Biochemist: The target is a lytic transglycosylase domain-containing protein from Sulfuricurvum sp. IAE1, with this sequence: MTPLVLQANPFVEAGERYGIDPWLLYSISKVESGGNPMAINKNRNGTTDIGIMQINTVHLPTLAKFGITQQNLWHPETNINVGAWVLAGCVNKHGYTYKALDCYNGDRTGRYSRKVMDMFKKETRRYAQN

The starting design is an 83-residue minibinder: MSFARLKRRIGQMLLFAMSFISDDDDDDDDDDDDDDDELKEILEFLEEYVKAQVKLNGYDDDVEEEAMEYLRRVFGMYVRRRR

Modelled complex:
């Protein structure tokens, strides 16, 4: 039992798969859910955001084509991979920029991307100082 | 992760962080201090990012210093090209 040296990190796996910095994915998870894999939020349009990356149920028809069910989204590894897949689509559309972050959330004001960047700075500083 | 991969990640993150500046509109006056403050803040963040990456990958202080030198060189080149 050597808990701190065993590194099965789903953010690293997903980031490498989709060309997204894993630290950025981690920061999104903190903004979206505080890192809570059991987070759930209902939206005004009747959709639901599920899990650590707050995956919107609008994606379920597409995810079903890949064999991913709504129940699977409660598993953090799957949820993070789906989140990375959603962000990668936004990156393909907008470039690897703040606009891709706003695309992930559906915000066009720049507030979401600034919030994610602030979390990124905060978590990076905490880690670098320790 | 190899040092070459670390350098690529630093370069990507530099461009990503810089994207937050380039979308400021020209609706303010000739206030040059705002741009300098944002560039300084971005560099500080990128320096902390390098420290975090070095620590994550178990690199030593020599690698950190080399990565920091790389960051400052690329950052300086990018700032000059924007002009």
């Amino acid at each position: 039992m050597t808990p701190l040296v065993l590194q099965a990190n789903p953010f690293v796996e997903a980031g490498e798969r989709y060309g997204i910095d894993p630290w950025l994915l981690y920061s999104i998870s903190k903004v979206e859910s505080g890192g809570n894999p059991m987070a759930i939020n209902k939206n005004r349009n009747g959709t639901t955001d599920i899990g650590i990356m707050q995956i919107n149920t609008v994606h379920l028809p597409t995810l079903a084509k890949f064999g991913i069910t709504q129940q699977n989204l409660w598993h953090p590894e799957t949820n993070i991979n789906v989140g990375a897949w959603v962000l990668a689509g936004c990156v393909n559309k907008h470039g690897y920029t703040y606009k891709a972050l706003d695309c992930y959330n559906g915000d066009r004001t720049g507030r979401y991307s600034r919030k994610v960047m602030d979390m990124f700075k905060k978590e990076t500083r905490r880690y670098a100082q320790n | 992760m190899s040092f070459a991969r670390l350098k690529r990640r630093i370069g990507q993150m530099l461009l990503f962080a810089m994207s937050f500046i380039s979308d400021d509109d020209d609706d303010d006056d000739d206030d040059d201090d705002d741009d300098d403050d944002e560039l300084k803040e971005i560099l500080e963040f990128l320096e902390e990012y390098v420290k975090a990456q070095v620590k994550l990958n178990g690199y030593d202080d020599d690698v950190e210093e080399e990565a920091m030198e790389y960051l400052r060189r690329v950052f300086g080149m990018y700032v000059r090209r924007r002009r």

Where do they meet?

Structural biologist: Binder helix 1 lays M13, F16 and F20 on a largely hydrophobic target surface that includes L24, Y96, Y98, L101, M117 and F120. Helix 3 follows the target from M117 to N130. Nothing here is measured: structures and outcomes alike are computed predictions.

Biochemist: What does the first round's edit, Q53L, do?

Structural biologist: It scores above the start and becomes the current lead. Neither side chain at this helix 3 position touches the target consistently, so contacts don't explain the gain.

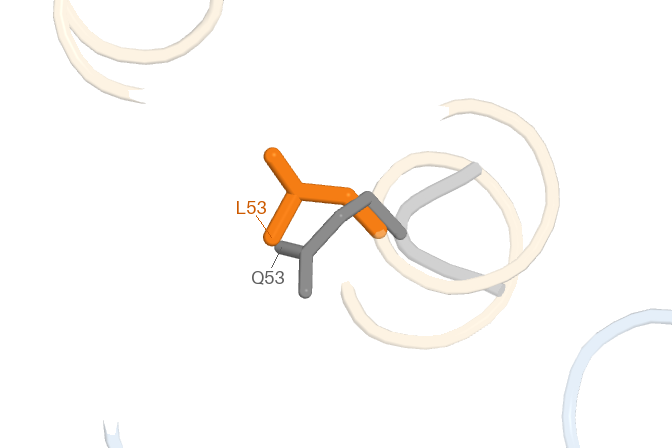
Q53L, with the old side chain gray and the new one orange; target residues, blue in these close-ups, are too distant to appear. Dashes in these pictures mark polar contacts in a single prediction; the text follows the consensus of the predictions, so the two can differ.

Biochemist: And R9E/K55R?

Structural biologist: That is a predicted loss. In helix 1, R9's salt bridge with target D21 gives way to neighboring negative charges. In helix 3, arginine keeps K55's hydrogen bond to the target's Y127 backbone but drops the one to N130. Either could hurt.

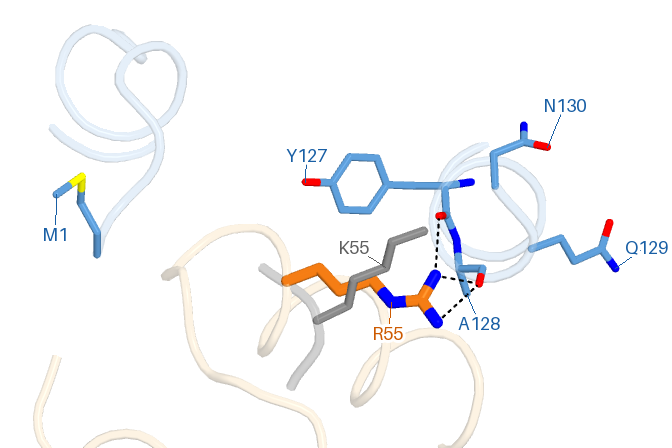
K55R beside target Y127, A128 and N130.

Biochemist: What about F16Y/L56Y?

Structural biologist: The pair scores far below the current lead. Y56 adds contacts with target V5 and V12, while Y16 loses target L24 and F120. A hydroxyl may suit that greasy spot poorly, though this round cannot separate the edits.

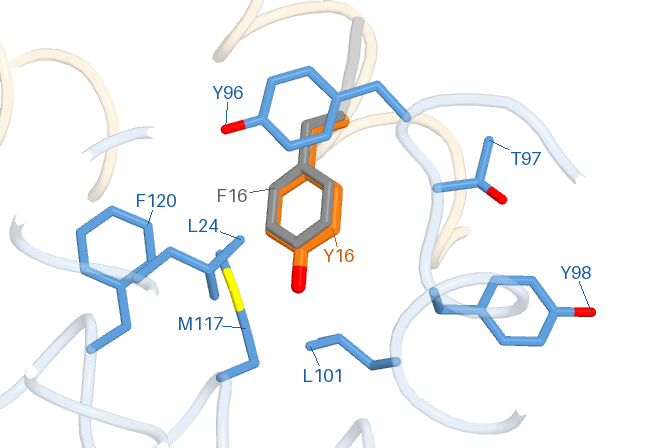
F16Y among target L24, Y96, L101 and F120.

Biochemist: How does F20Y fare?

Structural biologist: It is predicted to impair binding. Tyrosine still rests on target Y98, S113 and M117, and adds R114 and a hydrogen bond to the S113 backbone. Perhaps these don't repay the cost of stripping water from its hydroxyl.

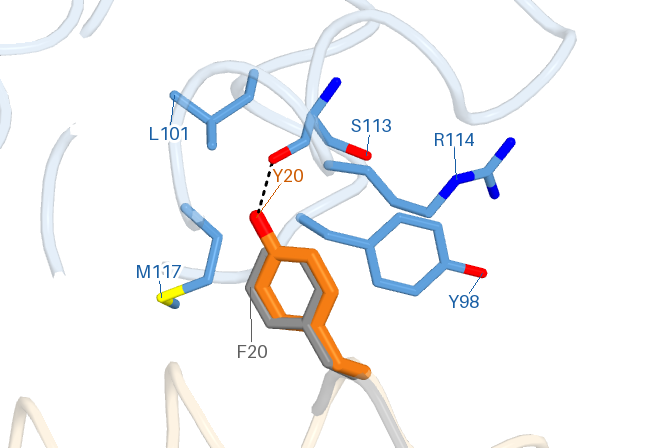
F20Y near target Y98, S113, R114 and M117.

Biochemist: And leucines at both positions, F16L/F20L?

Structural biologist: They score below the current lead. L16 gains a backbone hydrogen bond with target Y96 but misses F120, and L20 no longer reaches target S113. The smaller side chains probably cover this surface less fully.

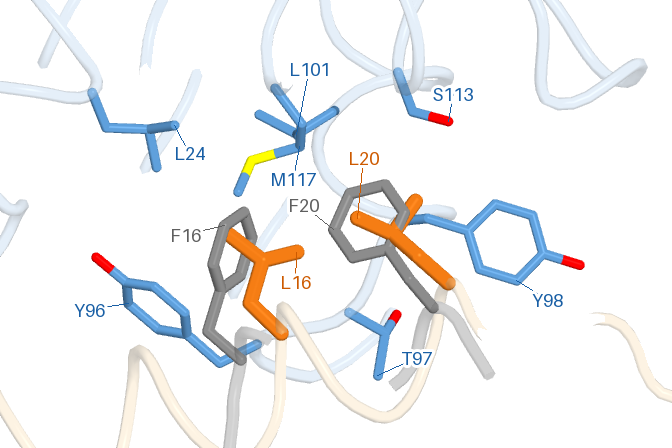
F16L/F20L against target Y96, Y98, S113 and M117.

Biochemist: What comes of R9Q/L56A?

Structural biologist: It is predicted to be neutral and isn't kept. Q9 only grazes target D21, while alanine still meets target W23 and Y127. Unless the effects cancel, neither the salt bridge nor leucine's bulk seems essential.

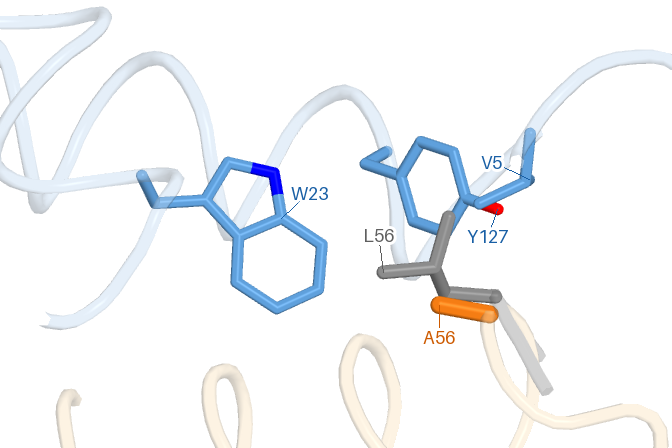
L56A near target V5, W23 and Y127.

Biochemist: What about Q12F, in helix 1?

Structural biologist: The edit is predicted to be deleterious. Phenylalanine leans on target Y96 just as glutamine does, so the ring finds no new partner. Binder F16 also loses target F120, but the cause is unclear.

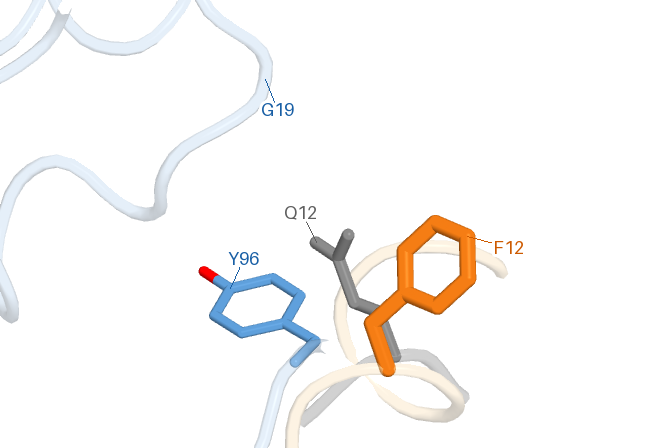
Q12F beside target G19 and Y96.

Biochemist: And Y49N, in helix 3?

Structural biologist: It scores below the current lead. Asparagine preserves the hydrogen bond to target D21 but gives up the ring's packing against D21, W23 and F120. That suggests the hydrogen bond alone is not enough.

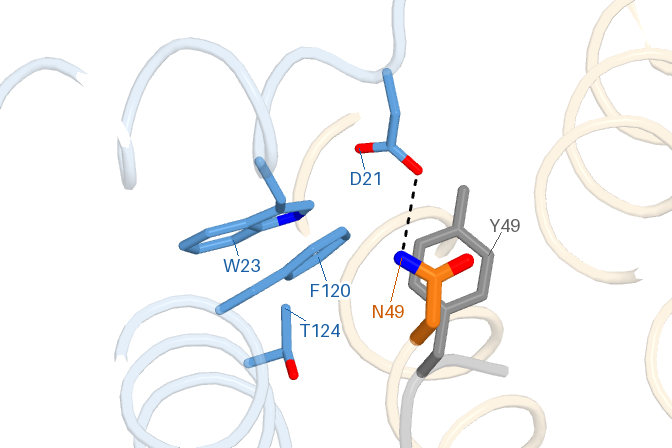
Y49N among target D21, W23 and F120.

Biochemist: What if it comes as Y49N/A52R?

Structural biologist: Then the predicted loss is large. R52 leaves alanine's contacts with target T124 and A128 for W23, Y127 and a salt bridge with D21. N49 now touches only T124, and binder M13 loses target D21 and F120. The long arginine may disturb its neighbors.

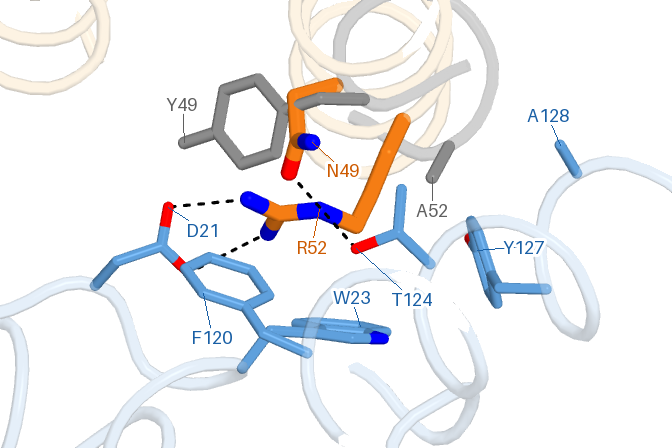
Y49N/A52R with target D21, W23, T124 and Y127.

Biochemist: How does E48R/K55R do?

Structural biologist: It is predicted to impair binding. Position 48, in helix 3, lies against target R125, so arginine there brings positive charges together. R55 also shifts a hydrogen bond from the target's Y127 backbone to A128's. Both are plausible costs.

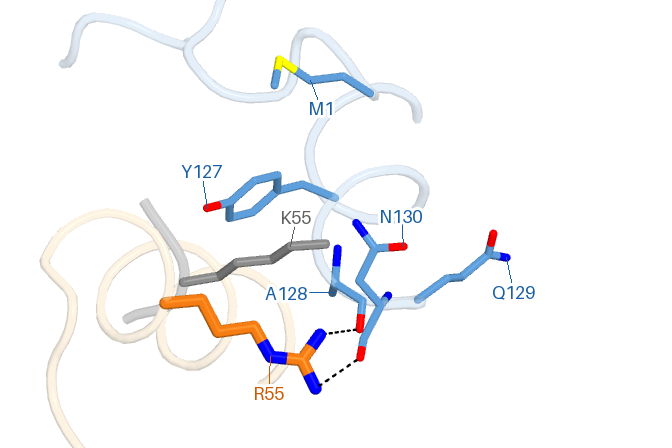
K55R alongside target Y127, A128 and N130.

Biochemist: And K55S alone?

Structural biologist: It scores below the current lead. Serine scarcely reaches target Y127 and loses both hydrogen bonds to the target backbone. Lysine's length and terminal amine seem well matched to this helix end, where free carbonyls can accept such bonds.

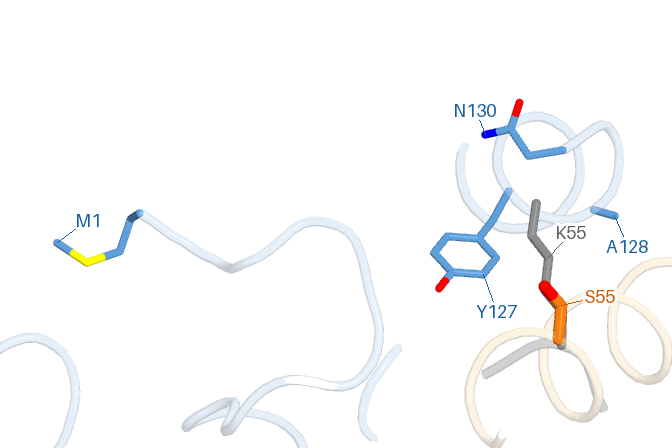
K55S facing target Y127, A128 and N130.

Biochemist: What about R5T/Q12R, both in helix 1?

Structural biologist: There is no real predicted change, so the current lead stands. Position 5 has no lasting target contact either way. R12 stays on target Y96 and adds a hydrogen bond to the G19 backbone, without evident benefit.

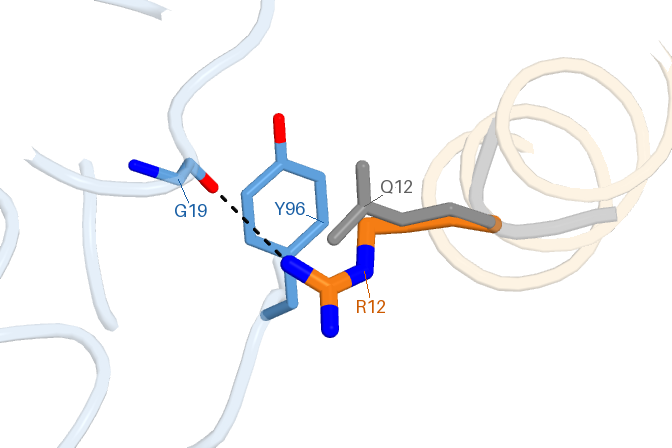
Q12R near target G19 and Y96.

Biochemist: What does A52Y do?

Structural biologist: It scores far below the current lead. Tyrosine hydrogen-bonds to target W23 and settles against Y127, while binder K55 and L56 both lose their packing on Y127. As with arginine, a bulky residue here appears to displace other contacts.

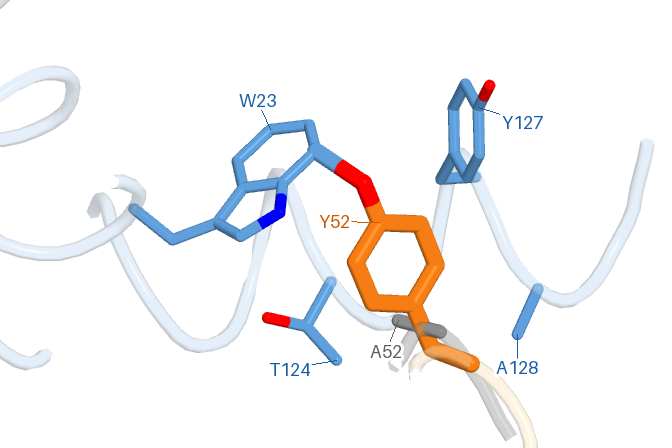
A52Y among target W23, T124 and Y127.

Biochemist: And E48D?

Structural biologist: That is a predicted gain, and it joins Q53L in the current lead. Aspartate keeps glutamate's packing against target R125 and adds a salt bridge to it. The shorter side chain may hold its carboxylate in a better position.

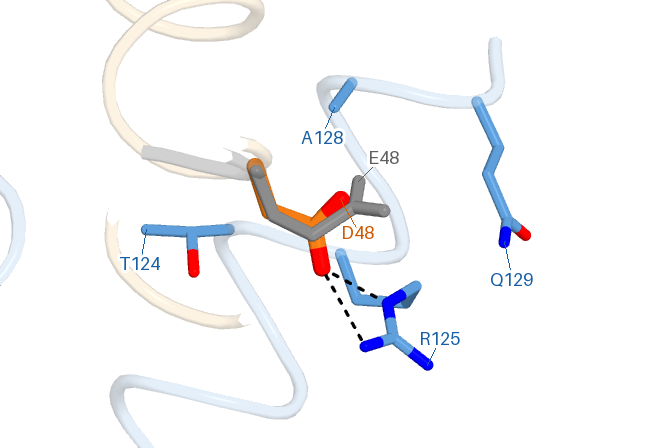
E48D beside target T124, R125 and A128.

Biochemist: What about D23E, in the loop after helix 1?

Structural biologist: It is predicted to be neutral and is left behind. Aspartate's hydrogen bond and packing with target Y98 are exchanged for a salt bridge with target R114, apparently an even trade.

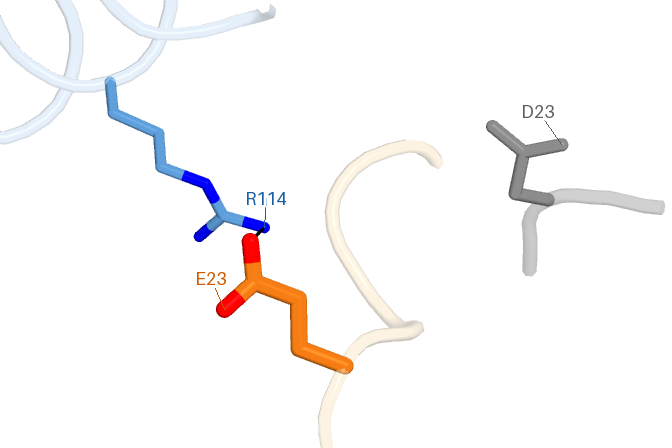
D23E near target R114, with the old binder laid onto the new pose.

Biochemist: How does S19N/K55Q fare?

Structural biologist: It brings a large predicted loss. In helix 1, S19 sits against target T97 and hydrogen-bonds to the Y98 backbone, and asparagine sustains neither contact. Q55 loses lysine's hydrogen bonds, and binder L56 slips off target Y127. Both helices lose anchors, so neither edit can take all the blame.

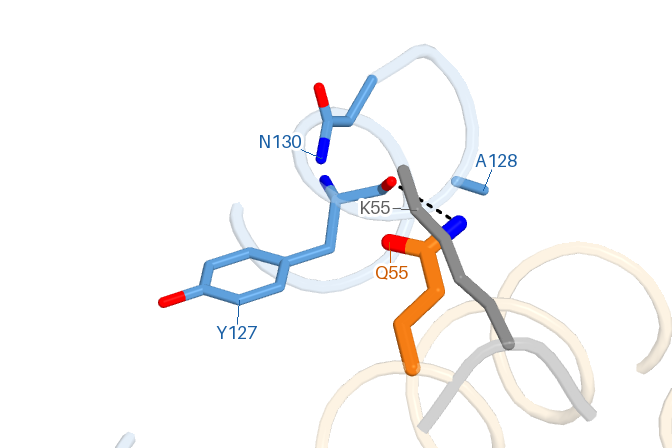
K55Q next to target Y127, A128 and N130.

Biochemist: And F16Y by itself?

Structural biologist: It scores far below the current lead. The ring keeps most neighbors and picks up target M117, but again loses L24. One hydroxyl is enough for a large predicted loss, plausibly because this hydrophobic spot offers it no hydrogen-bond partner.

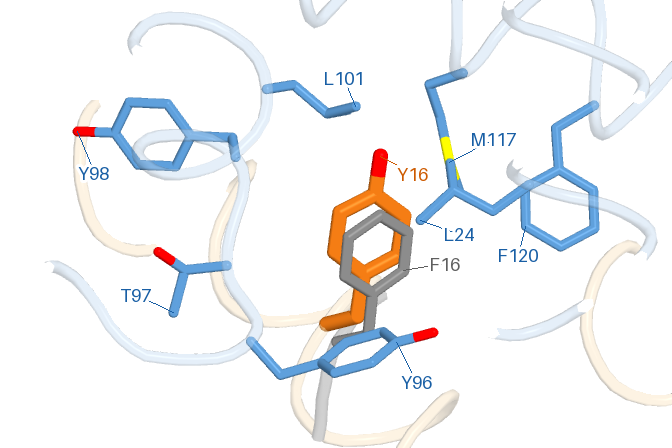
F16Y surrounded by target L24, Y96, L101, M117 and F120.

Biochemist: What about F45M/L56M, in helix 3?

Structural biologist: The pair is predicted to improve binding and enters the current lead. M45 keeps phenylalanine's contacts with target M117, F120 and K121. M56 reaches target L6 and W23 as well as Y127. Flexible methionines may mold to these surfaces better, but neither edit is isolated.

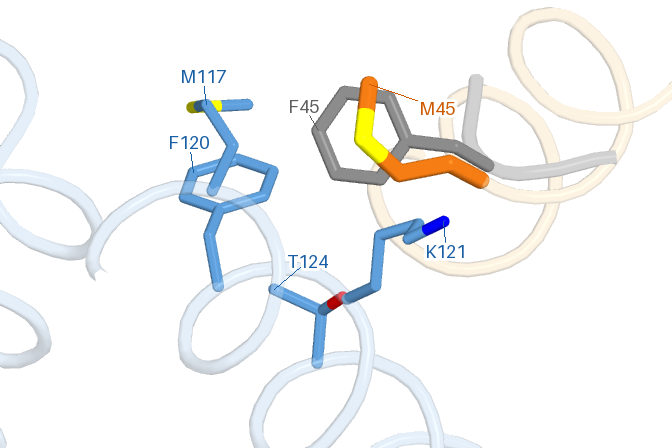
F45M against target M117, F120 and K121.

Biochemist: Which design is best overall?

Structural biologist: The one carrying F45M/E48D/Q53L/L56M, which scores far above the start and has a confidently predicted interface. Its sequence is: MSFARLKRRIGQMLLFAMSFISDDDDDDDDDDDDDDDELKEILEMLEDYVKALVKMNGYDDDVEEEAMEYLRRVFGMYVRRRR

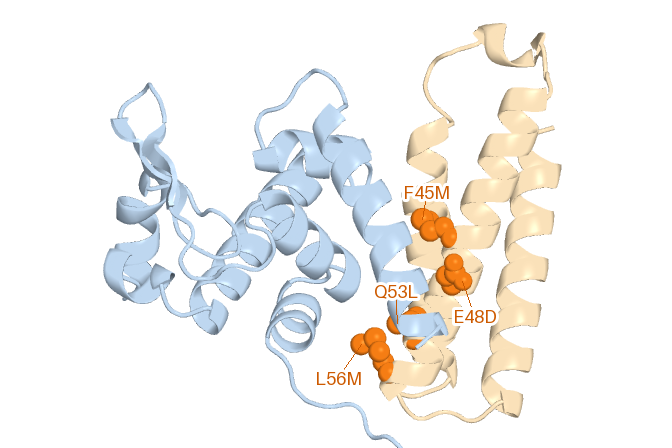
The final complex, with the target pale blue, the binder pale orange and side chains that differ from the start as orange spheres.

Biochemist: So what does this target want from a binder?

Structural biologist: On helix 1, the predictions favor phenylalanine at 16 and 20, covering the target's hydrophobic surface around L24, Y98, L101 and M117. Serine at 19 supplies a hydrogen bond to the target backbone, though it is never edited alone.

On helix 3, they favor aspartate at 48 opposite target R125, tyrosine at 49 against target D21, W23 and F120, a small residue at 52, and lysine at 55 reaching the target's Y127 and N130 backbone. Methionines at 45 and 56 are favored as a pair, and leucine at 53 for reasons the contacts don't reveal. Positions 5 and 23 look more tolerant.

They disfavor tyrosine at 16 or 20, phenylalanine at 12, bulk at 52, and shortening 49 or 55. Like charges facing target D21 or R125 are also suspect, although those appear only in paired edits.